The surface we are covering has three parts: a hydrophobic patch where helices meet a strand, the exposed edge of that strand, and a loop of glycines and lysines. It belongs to the KH type-2 domain of small ribosomal subunit protein uS3 from Shewanella sp., and our binder is a nanobody. Every effect on binding I describe, like every structure, is predicted by computation and has not been measured.

Here is the target: VRKYLADKLQAASVSKIVIERPAKSIRVTIHTARPGVVIGKKGEDVEVLRAAVSKLAGTPAQINIAEIR

And here is our starting nanobody: QVQLQESGGGLVQAGGSLRLSCAASGRIFYIDRMGWYRQAPGKERELVATIKSGGSTDYADSVRGRFTIARDNAKNTVYLQMNSLNPEDTAVYYCNAWIYNPRTRIYTLYWGQGTQVTVSS

Here is the predicted structure of the unmutated complex.
Amino acid sequence: VRKYLADKLQAASVSKIVIERPAKSIRVTIHTARPGVVIGKKGEDVEVLRAAVSKLAGTPAQINIAEIR
Amino acid sequence: QVQLQESGGGLVQAGGSLRLSCAASGRIFYIDRMGWYRQAPGKERELVATIKSGGSTDYADSVRGRFTIARDNAKNTVYLQMNSLNPEDTAVYYCNAWIYNPRTRIYTLYWGQGTQVTVSS
């Protein structure tokens, strides 16, 4: 999961990726100085990432974006 | 603590129209954007339309010119006007929203439960 996200987010100024596994799910928080790049023009990029993470982990997935100043 | 509720789905004949609504409720600081997605049986969920807080819109090629997304900021509600419907538009339609909490600086994606749209030939 972490390697997949790191590969897909190389251009997005990501400083860290926090992965948690609450209650048979996976929660990913992406820390970035550029949240608009991660979310994408249509919001589509994060949904693609969420679906892939869910498939890789075998559980429902949630992705949050944390803005860094 | 944000809920999205879709409405307006149903059965319609080909060539017909439907208007979907999605109302956001709960503790809403700032809606960065809202959008509509759909998922047909046996297919992956796909983007239909998005609208950003500034009013900028974008559409999937398959619906461009037939569907219109609009937003009522006072009601935290987004609409999808669907015209010239065909059977290939049959799917469960989901609303989503990116909501920004300025205290935590976190953008969170919320989804609705979905509303069924069925277009008969």

Numbering runs sequentially along each chain, with no antibody scheme. At the start, CDR3 pairs backbone to backbone with target Ile65 and Glu67, while CDR2 reaches target Lys42. Every swap is in the binder and is made on the current lead, the best design so far.

We begin with p.Ser53Arg/p.Trp98Gln. Ser53, in CDR2, has no lasting contact, while Trp98, in CDR3, lies against target Ile39, Val46 and Ile65. Predicted binding is improved, and both swaps carry forward. Gln98 keeps only Ile39, binder Arg33 shifts onto the target loop from Lys41 to Gly43, and binder Asp58 loses its salt bridge to that loop. Removing the bulky ring may let Arg33 settle better, though we cannot separate the two swaps.

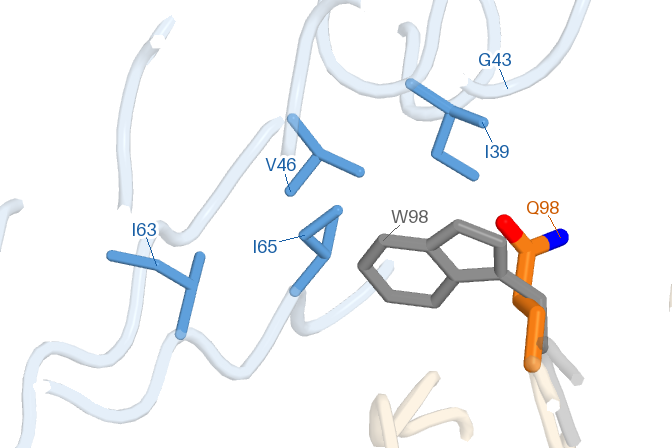
Here is p.Trp98Gln, old side chain gray and new orange, with target Ile39, Gly43, Val46, Ile63 and Ile65 in blue. The close-ups each come from a single predicted structure, whose polar contacts are dashed; the text counts only contacts that most of the models share.

Next, p.Tyr100Met replaces a CDR3 tyrosine that hydrogen-bonds to target Glu67. This design is inferior by the score. Methionine finds no stable partner, probably because it has no hydroxyl to offer the carboxylate.

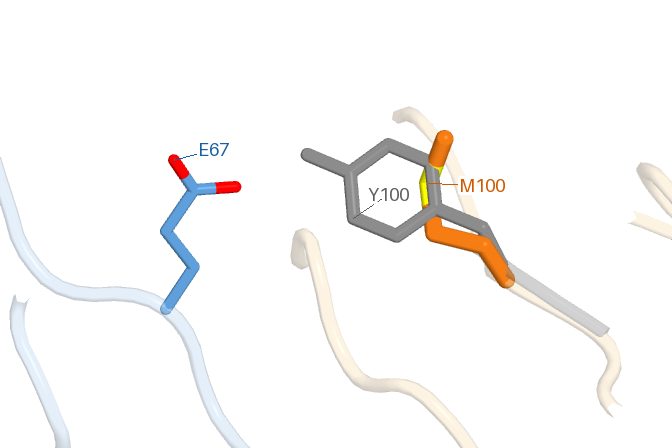
We see p.Tyr100Met beside target Glu67.

In p.Gly54Asp/p.Gln98Trp, the CDR2 glycine has no regular contact, and the glutamine touches target Ile39. Predicted binding is reduced. Tryptophan regains target Val46 and Ile65, but binder Arg33 stops resting against the loop. That suggests a trade between the two sites, although the new aspartate may also cost something.

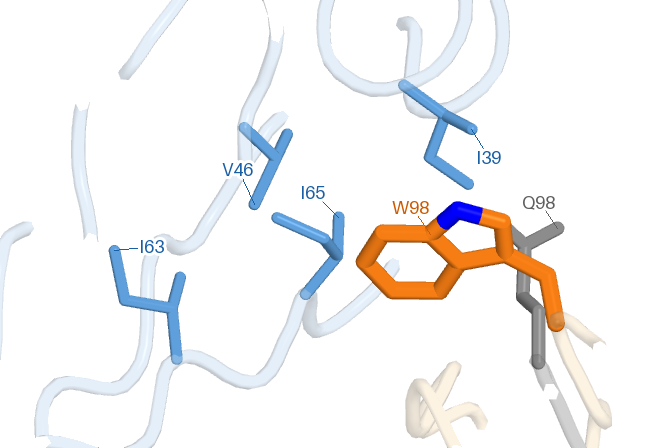
This is p.Gln98Trp with target Ile39, Val46, Ile63 and Ile65.

Now take p.Tyr107Asn. This CDR3 ring covers target Pro35 and Ile39, and its backbone bonds to target Ile65. By the score, the design is inferior. Asparagine keeps the backbone bond and Ile39 but loses Pro35, so the ring's broad nonpolar face seems to matter.

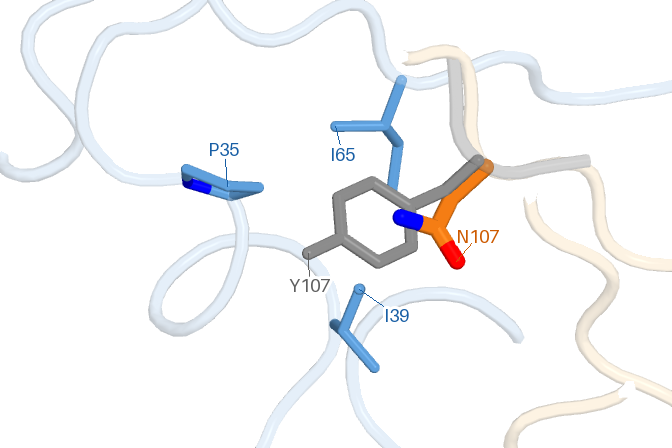
Target Pro35, Ile39 and Ile65 surround p.Tyr107Asn.

With p.Tyr100Phe/p.Tyr107Asn, we change both tyrosines, one bonded to target Glu67, the other covering target Pro35 and Ile39. Predicted binding is greatly reduced. Those contacts all go, and new salt bridges from binder Arg45 and Arg105 do not compensate. Since this is worse than the asparagine alone, the hydroxyl missing from Phe100 is probably important.

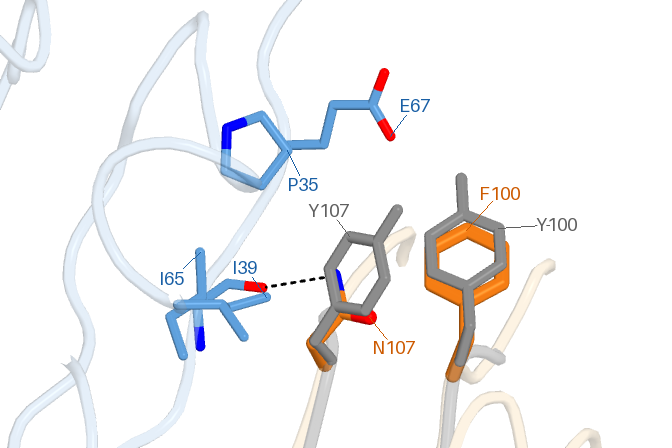
Here p.Tyr100Phe/p.Tyr107Asn appears with target Pro35, Ile39, Ile65 and Glu67.

Consider p.Lys52Glu/p.Tyr100Lys. Lys52, in CDR2, has no persistent partner, and Tyr100 has target Glu67. The design is far inferior by the score. You might expect lysine to suit that glutamate, but the nanobody cannot be placed reliably, leaving no contacts to interpret.

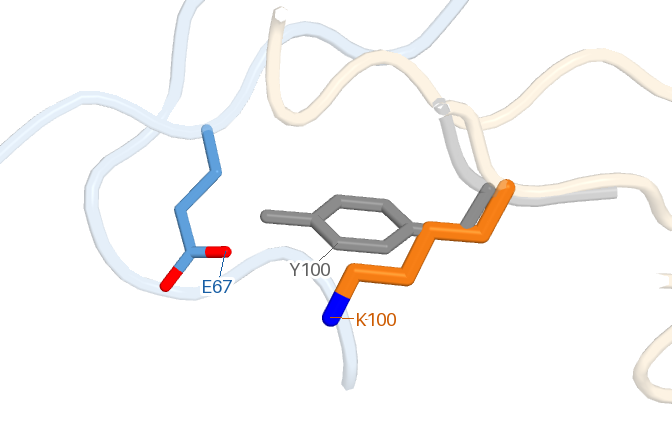
This view shows p.Tyr100Lys and target Glu67.

Then comes p.Asp58Tyr/p.Leu109Asn. Asp58, in CDR2, touches target Lys42, and Leu109, in CDR3, meets target Val46 and Ile63. Predicted binding is essentially unchanged, so the current lead stays. Tyr58 adds a hydrogen bond to Lys42, while polar Asn109 only grazes the hydrophobic patch. A gain and a loss may be cancelling.

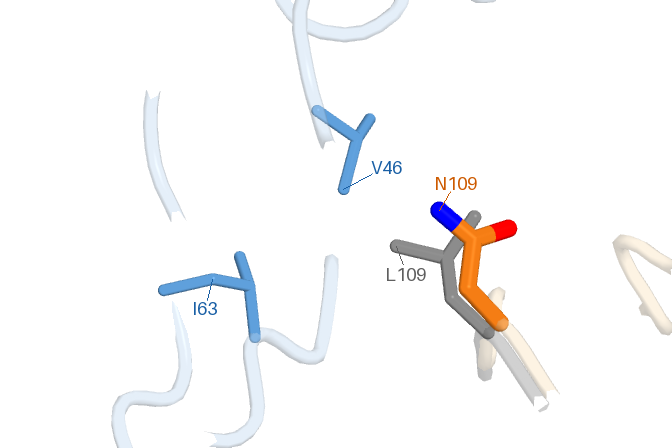
We see p.Leu109Asn near target Val46 and Ile63.

What about p.Leu109Phe, replacing that same leucine against target Val46 and Ile63? This design is superior by the score and becomes the current lead. Phenylalanine spans target Ile39, Val46 and Ile65, the residues binder Trp98 once covered. The larger ring plausibly fills that patch while leaving binder Arg33 on the loop.

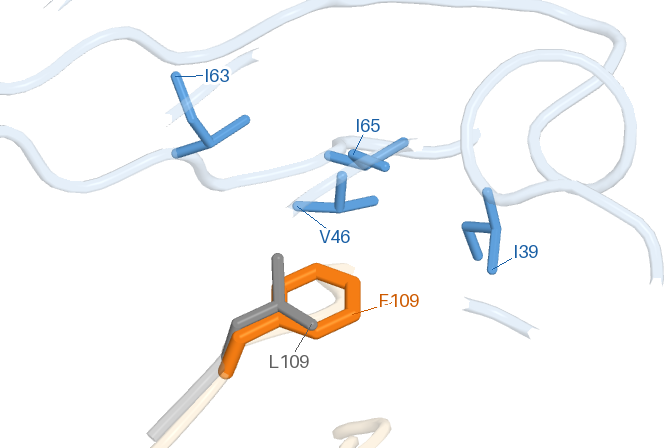
Here is p.Leu109Phe with target Ile39, Val46, Ile63 and Ile65.

In p.Thr108Ser/p.Phe109Leu, we swap that ring along with its neighbour, a threonine that only brushes target Gln62 and Asn64. Predicted binding is reduced. Serine gains a hydrogen bond to Asn64, but leucine reaches only target Val46, and the lost packing probably outweighs the bond.

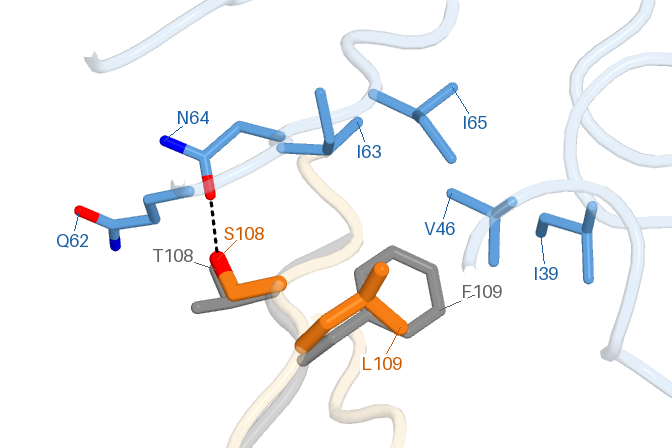
Target Ile39, Val46 and Gln62 through Ile65 accompany p.Thr108Ser/p.Phe109Leu.

We turn to p.Arg33Pro/p.Tyr59Arg. Arg33, in CDR1, hydrogen-bonds to the backbone of target Lys41 and Lys42, and Tyr59, in CDR2, skims Lys42. The result is inferior by the score. Neither replacement holds a contact. Proline cannot donate those hydrogen bonds, which is a likely part of the cost.

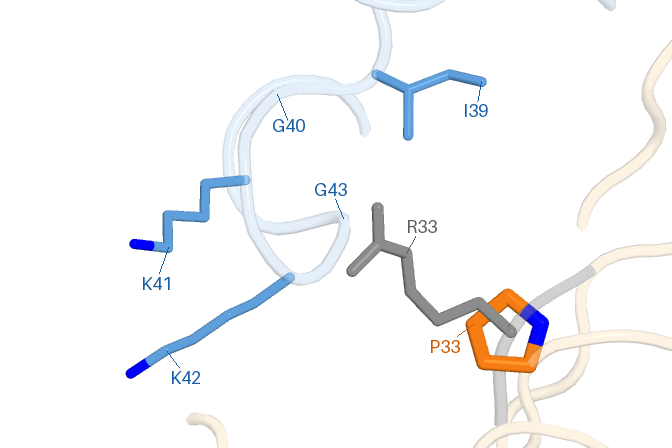
This is p.Arg33Pro beside target Ile39 through Gly43.

With p.Arg33Tyr/p.Arg105Ile, we change the same loop-binding arginine and one in CDR3 that pairs with the backbone of target Glu67 and leans on target Arg69. Predicted binding is sharply reduced. No dependable arrangement emerges, so contacts cannot tell us why. Removing the positive charge near Arg69 is evidently not enough to help this pair.

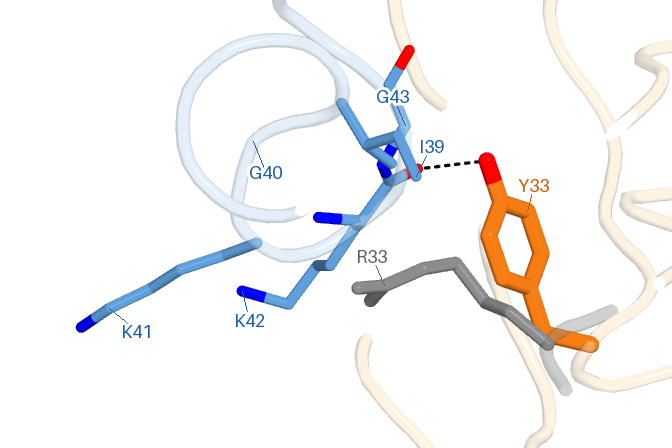
Target Ile39 through Gly43 are drawn around p.Arg33Tyr.

Next is p.Tyr100Gly/p.Arg105Lys, where both original residues bond to target Glu67 and the arginine also touches target Arg69. By the score, it is greatly inferior. Lysine keeps the backbone bond but loses Arg69, glycine holds nothing, and binder Tyr107 comes off target Pro35 and Ile39. Perhaps the flexible glycine loosens CDR3 as a whole.

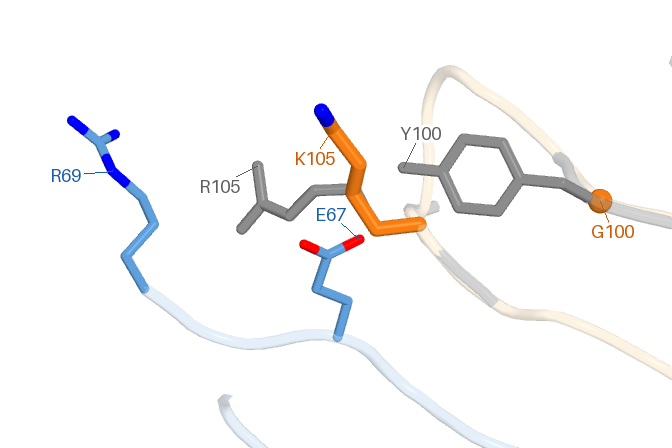
Here p.Tyr100Gly/p.Arg105Lys appears with target Glu67 and Arg69.

Now p.Gln98Trp/p.Ile99Val changes the glutamine on target Ile39 and a CDR3 neighbour with no lasting contact. Predicted binding is much reduced. Tryptophan again covers the hydrophobic patch, while binder Arg33 loses its hydrogen bonds to the loop. With binder Phe109 already on that patch, another ring may bring more disturbance than benefit.

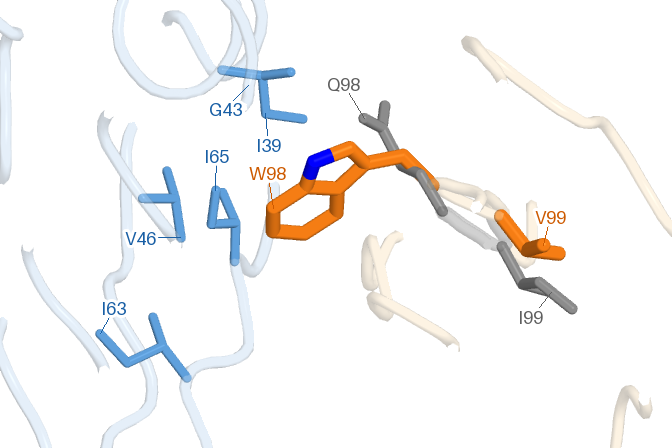
We see p.Gln98Trp/p.Ile99Val with target Ile39, Gly43, Val46, Ile63 and Ile65.

In p.Ile28Val/p.Ile99Val, we shorten isoleucines in CDR1 and CDR3, neither in steady touch with the target. Predicted binding is improved, making this the current lead. The valines make no stable contact either. Binder Tyr59 gains a backbone hydrogen bond to target Lys42, while binder Arg33 gives up part of its hold on the loop, so contacts do not clearly explain the gain. Since Val99 is acceptable here, tryptophan looks the likelier problem in the previous design.

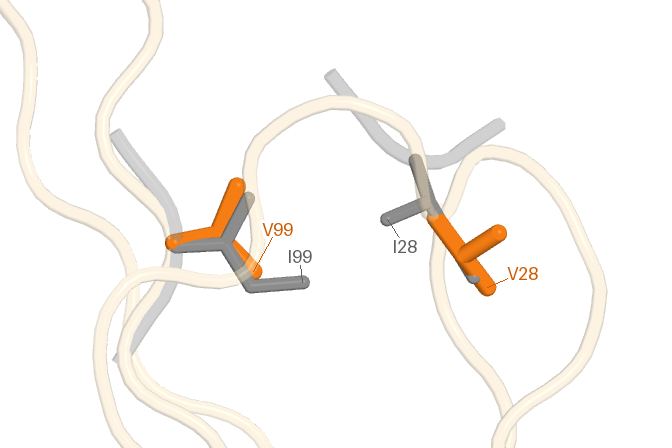
This is p.Ile28Val/p.Ile99Val, with no target residue near enough to draw.

Take p.Gln98Trp/p.Tyr100Ser, replacing partners of target Ile39 and Glu67, respectively. The design is far inferior by the score. Its position on the target is too uncertain to read, though the outcome fits the earlier losses at both positions.

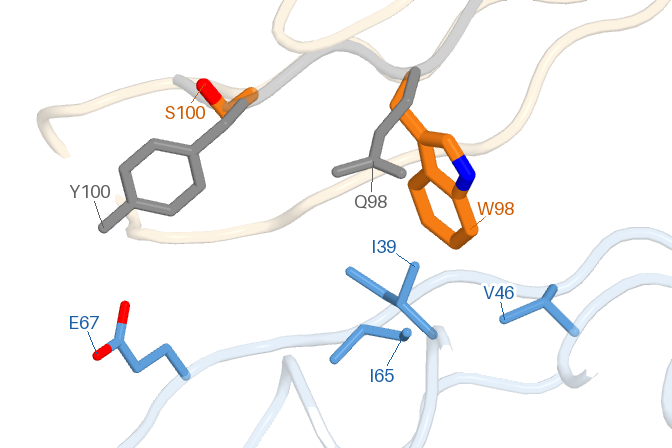
Target Ile39, Val46, Ile65 and Glu67 accompany p.Gln98Trp/p.Tyr100Ser.

With p.Arg53Ser/p.Phe109Leu, we restore two starting residues. Arg53 has no consistent partner, and Phe109 covers target Ile39, Val46 and Ile65. Predicted binding is strongly reduced. Leucine again keeps only Val46, and serine has no steady contact. The size of the drop hints that Arg53 helps indirectly, but no design isolates it.

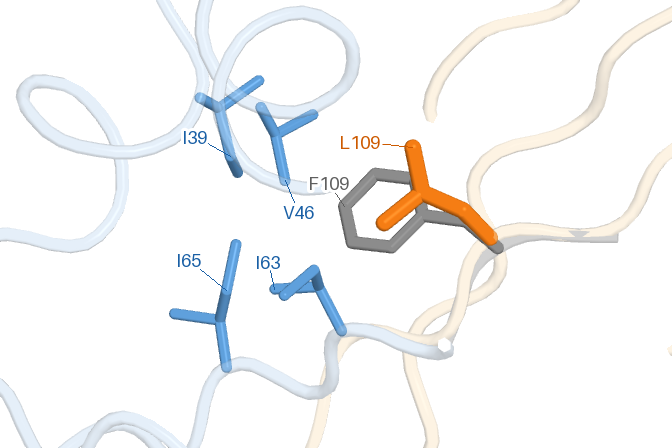
Here is p.Phe109Leu with target Ile39, Val46, Ile63 and Ile65.

In p.Ile106Tyr/p.Phe109Leu, the same ring is swapped along with a CDR3 isoleucine resting on target Ala66. By the score, this is inferior by a wide margin. Tyrosine adds target Thr29 and Asn64, while leucine retains just target Val46. Extra contact along the strand apparently cannot replace coverage of the patch, and the tyrosine may carry its own cost.

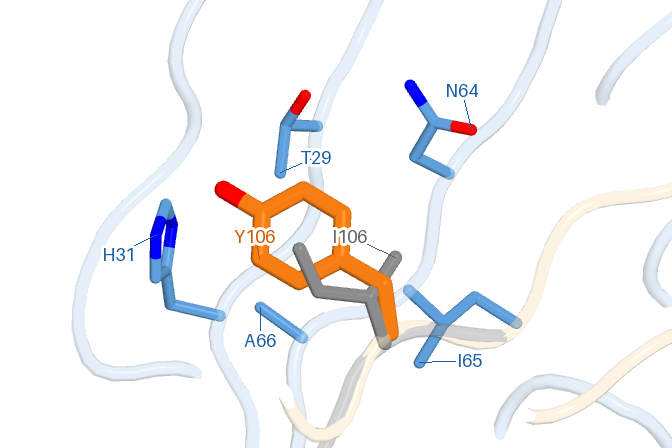
We see p.Ile106Tyr with target Thr29, His31, Asn64, Ile65 and Ala66.

Our best design therefore carries p.Ile28Val/p.Ser53Arg/p.Trp98Gln/p.Ile99Val/p.Leu109Phe. Its predicted binding is greatly improved over the start, and its interface is modelled with confidence.

Here is its sequence: QVQLQESGGGLVQAGGSLRLSCAASGRVFYIDRMGWYRQAPGKERELVATIKRGGSTDYADSVRGRFTIARDNAKNTVYLQMNSLNPEDTAVYYCNAQVYNPRTRIYTFYWGQGTQVTVSS

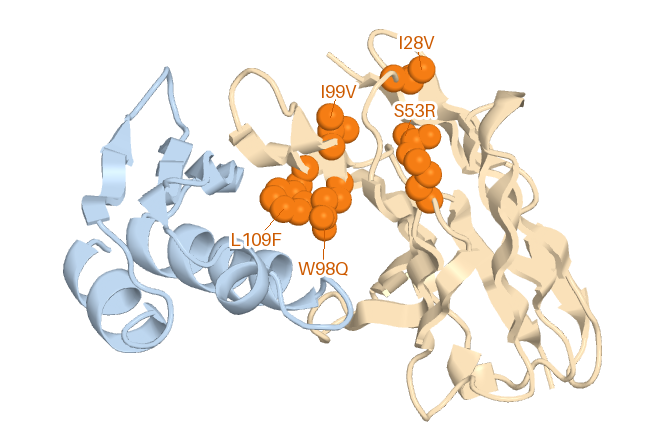
The whole final complex shows the target in pale blue and the binder in pale orange, with side chains that differ from the start as orange spheres.

So what does this target want? The predictions favor a CDR3 that pairs with the strand edge through the backbones of binder residues 105 and 107. They favor aromatic rings on the hydrophobic patch: Tyr107 over target Pro35 and Ile39, and Phe109 over target Ile39, Val46 and Ile65. Beside these, they favor hydrogen-bond donors, with Tyr100 offering its hydroxyl to target Glu67 and, on less direct evidence, Arg33 holding the backbone of the target loop. Binder Val28, Arg53 and Val99 belong to improved designs, though their separate roles are unknown.

The same predictions argue against losing the tyrosine at binder position 100 or shrinking the rings at 107 and 109. They also prefer glutamine to tryptophan at 98 in every combination tried, even though tryptophan touches more of the target. So when you judge a side chain, look also at what happens to the contacts around it.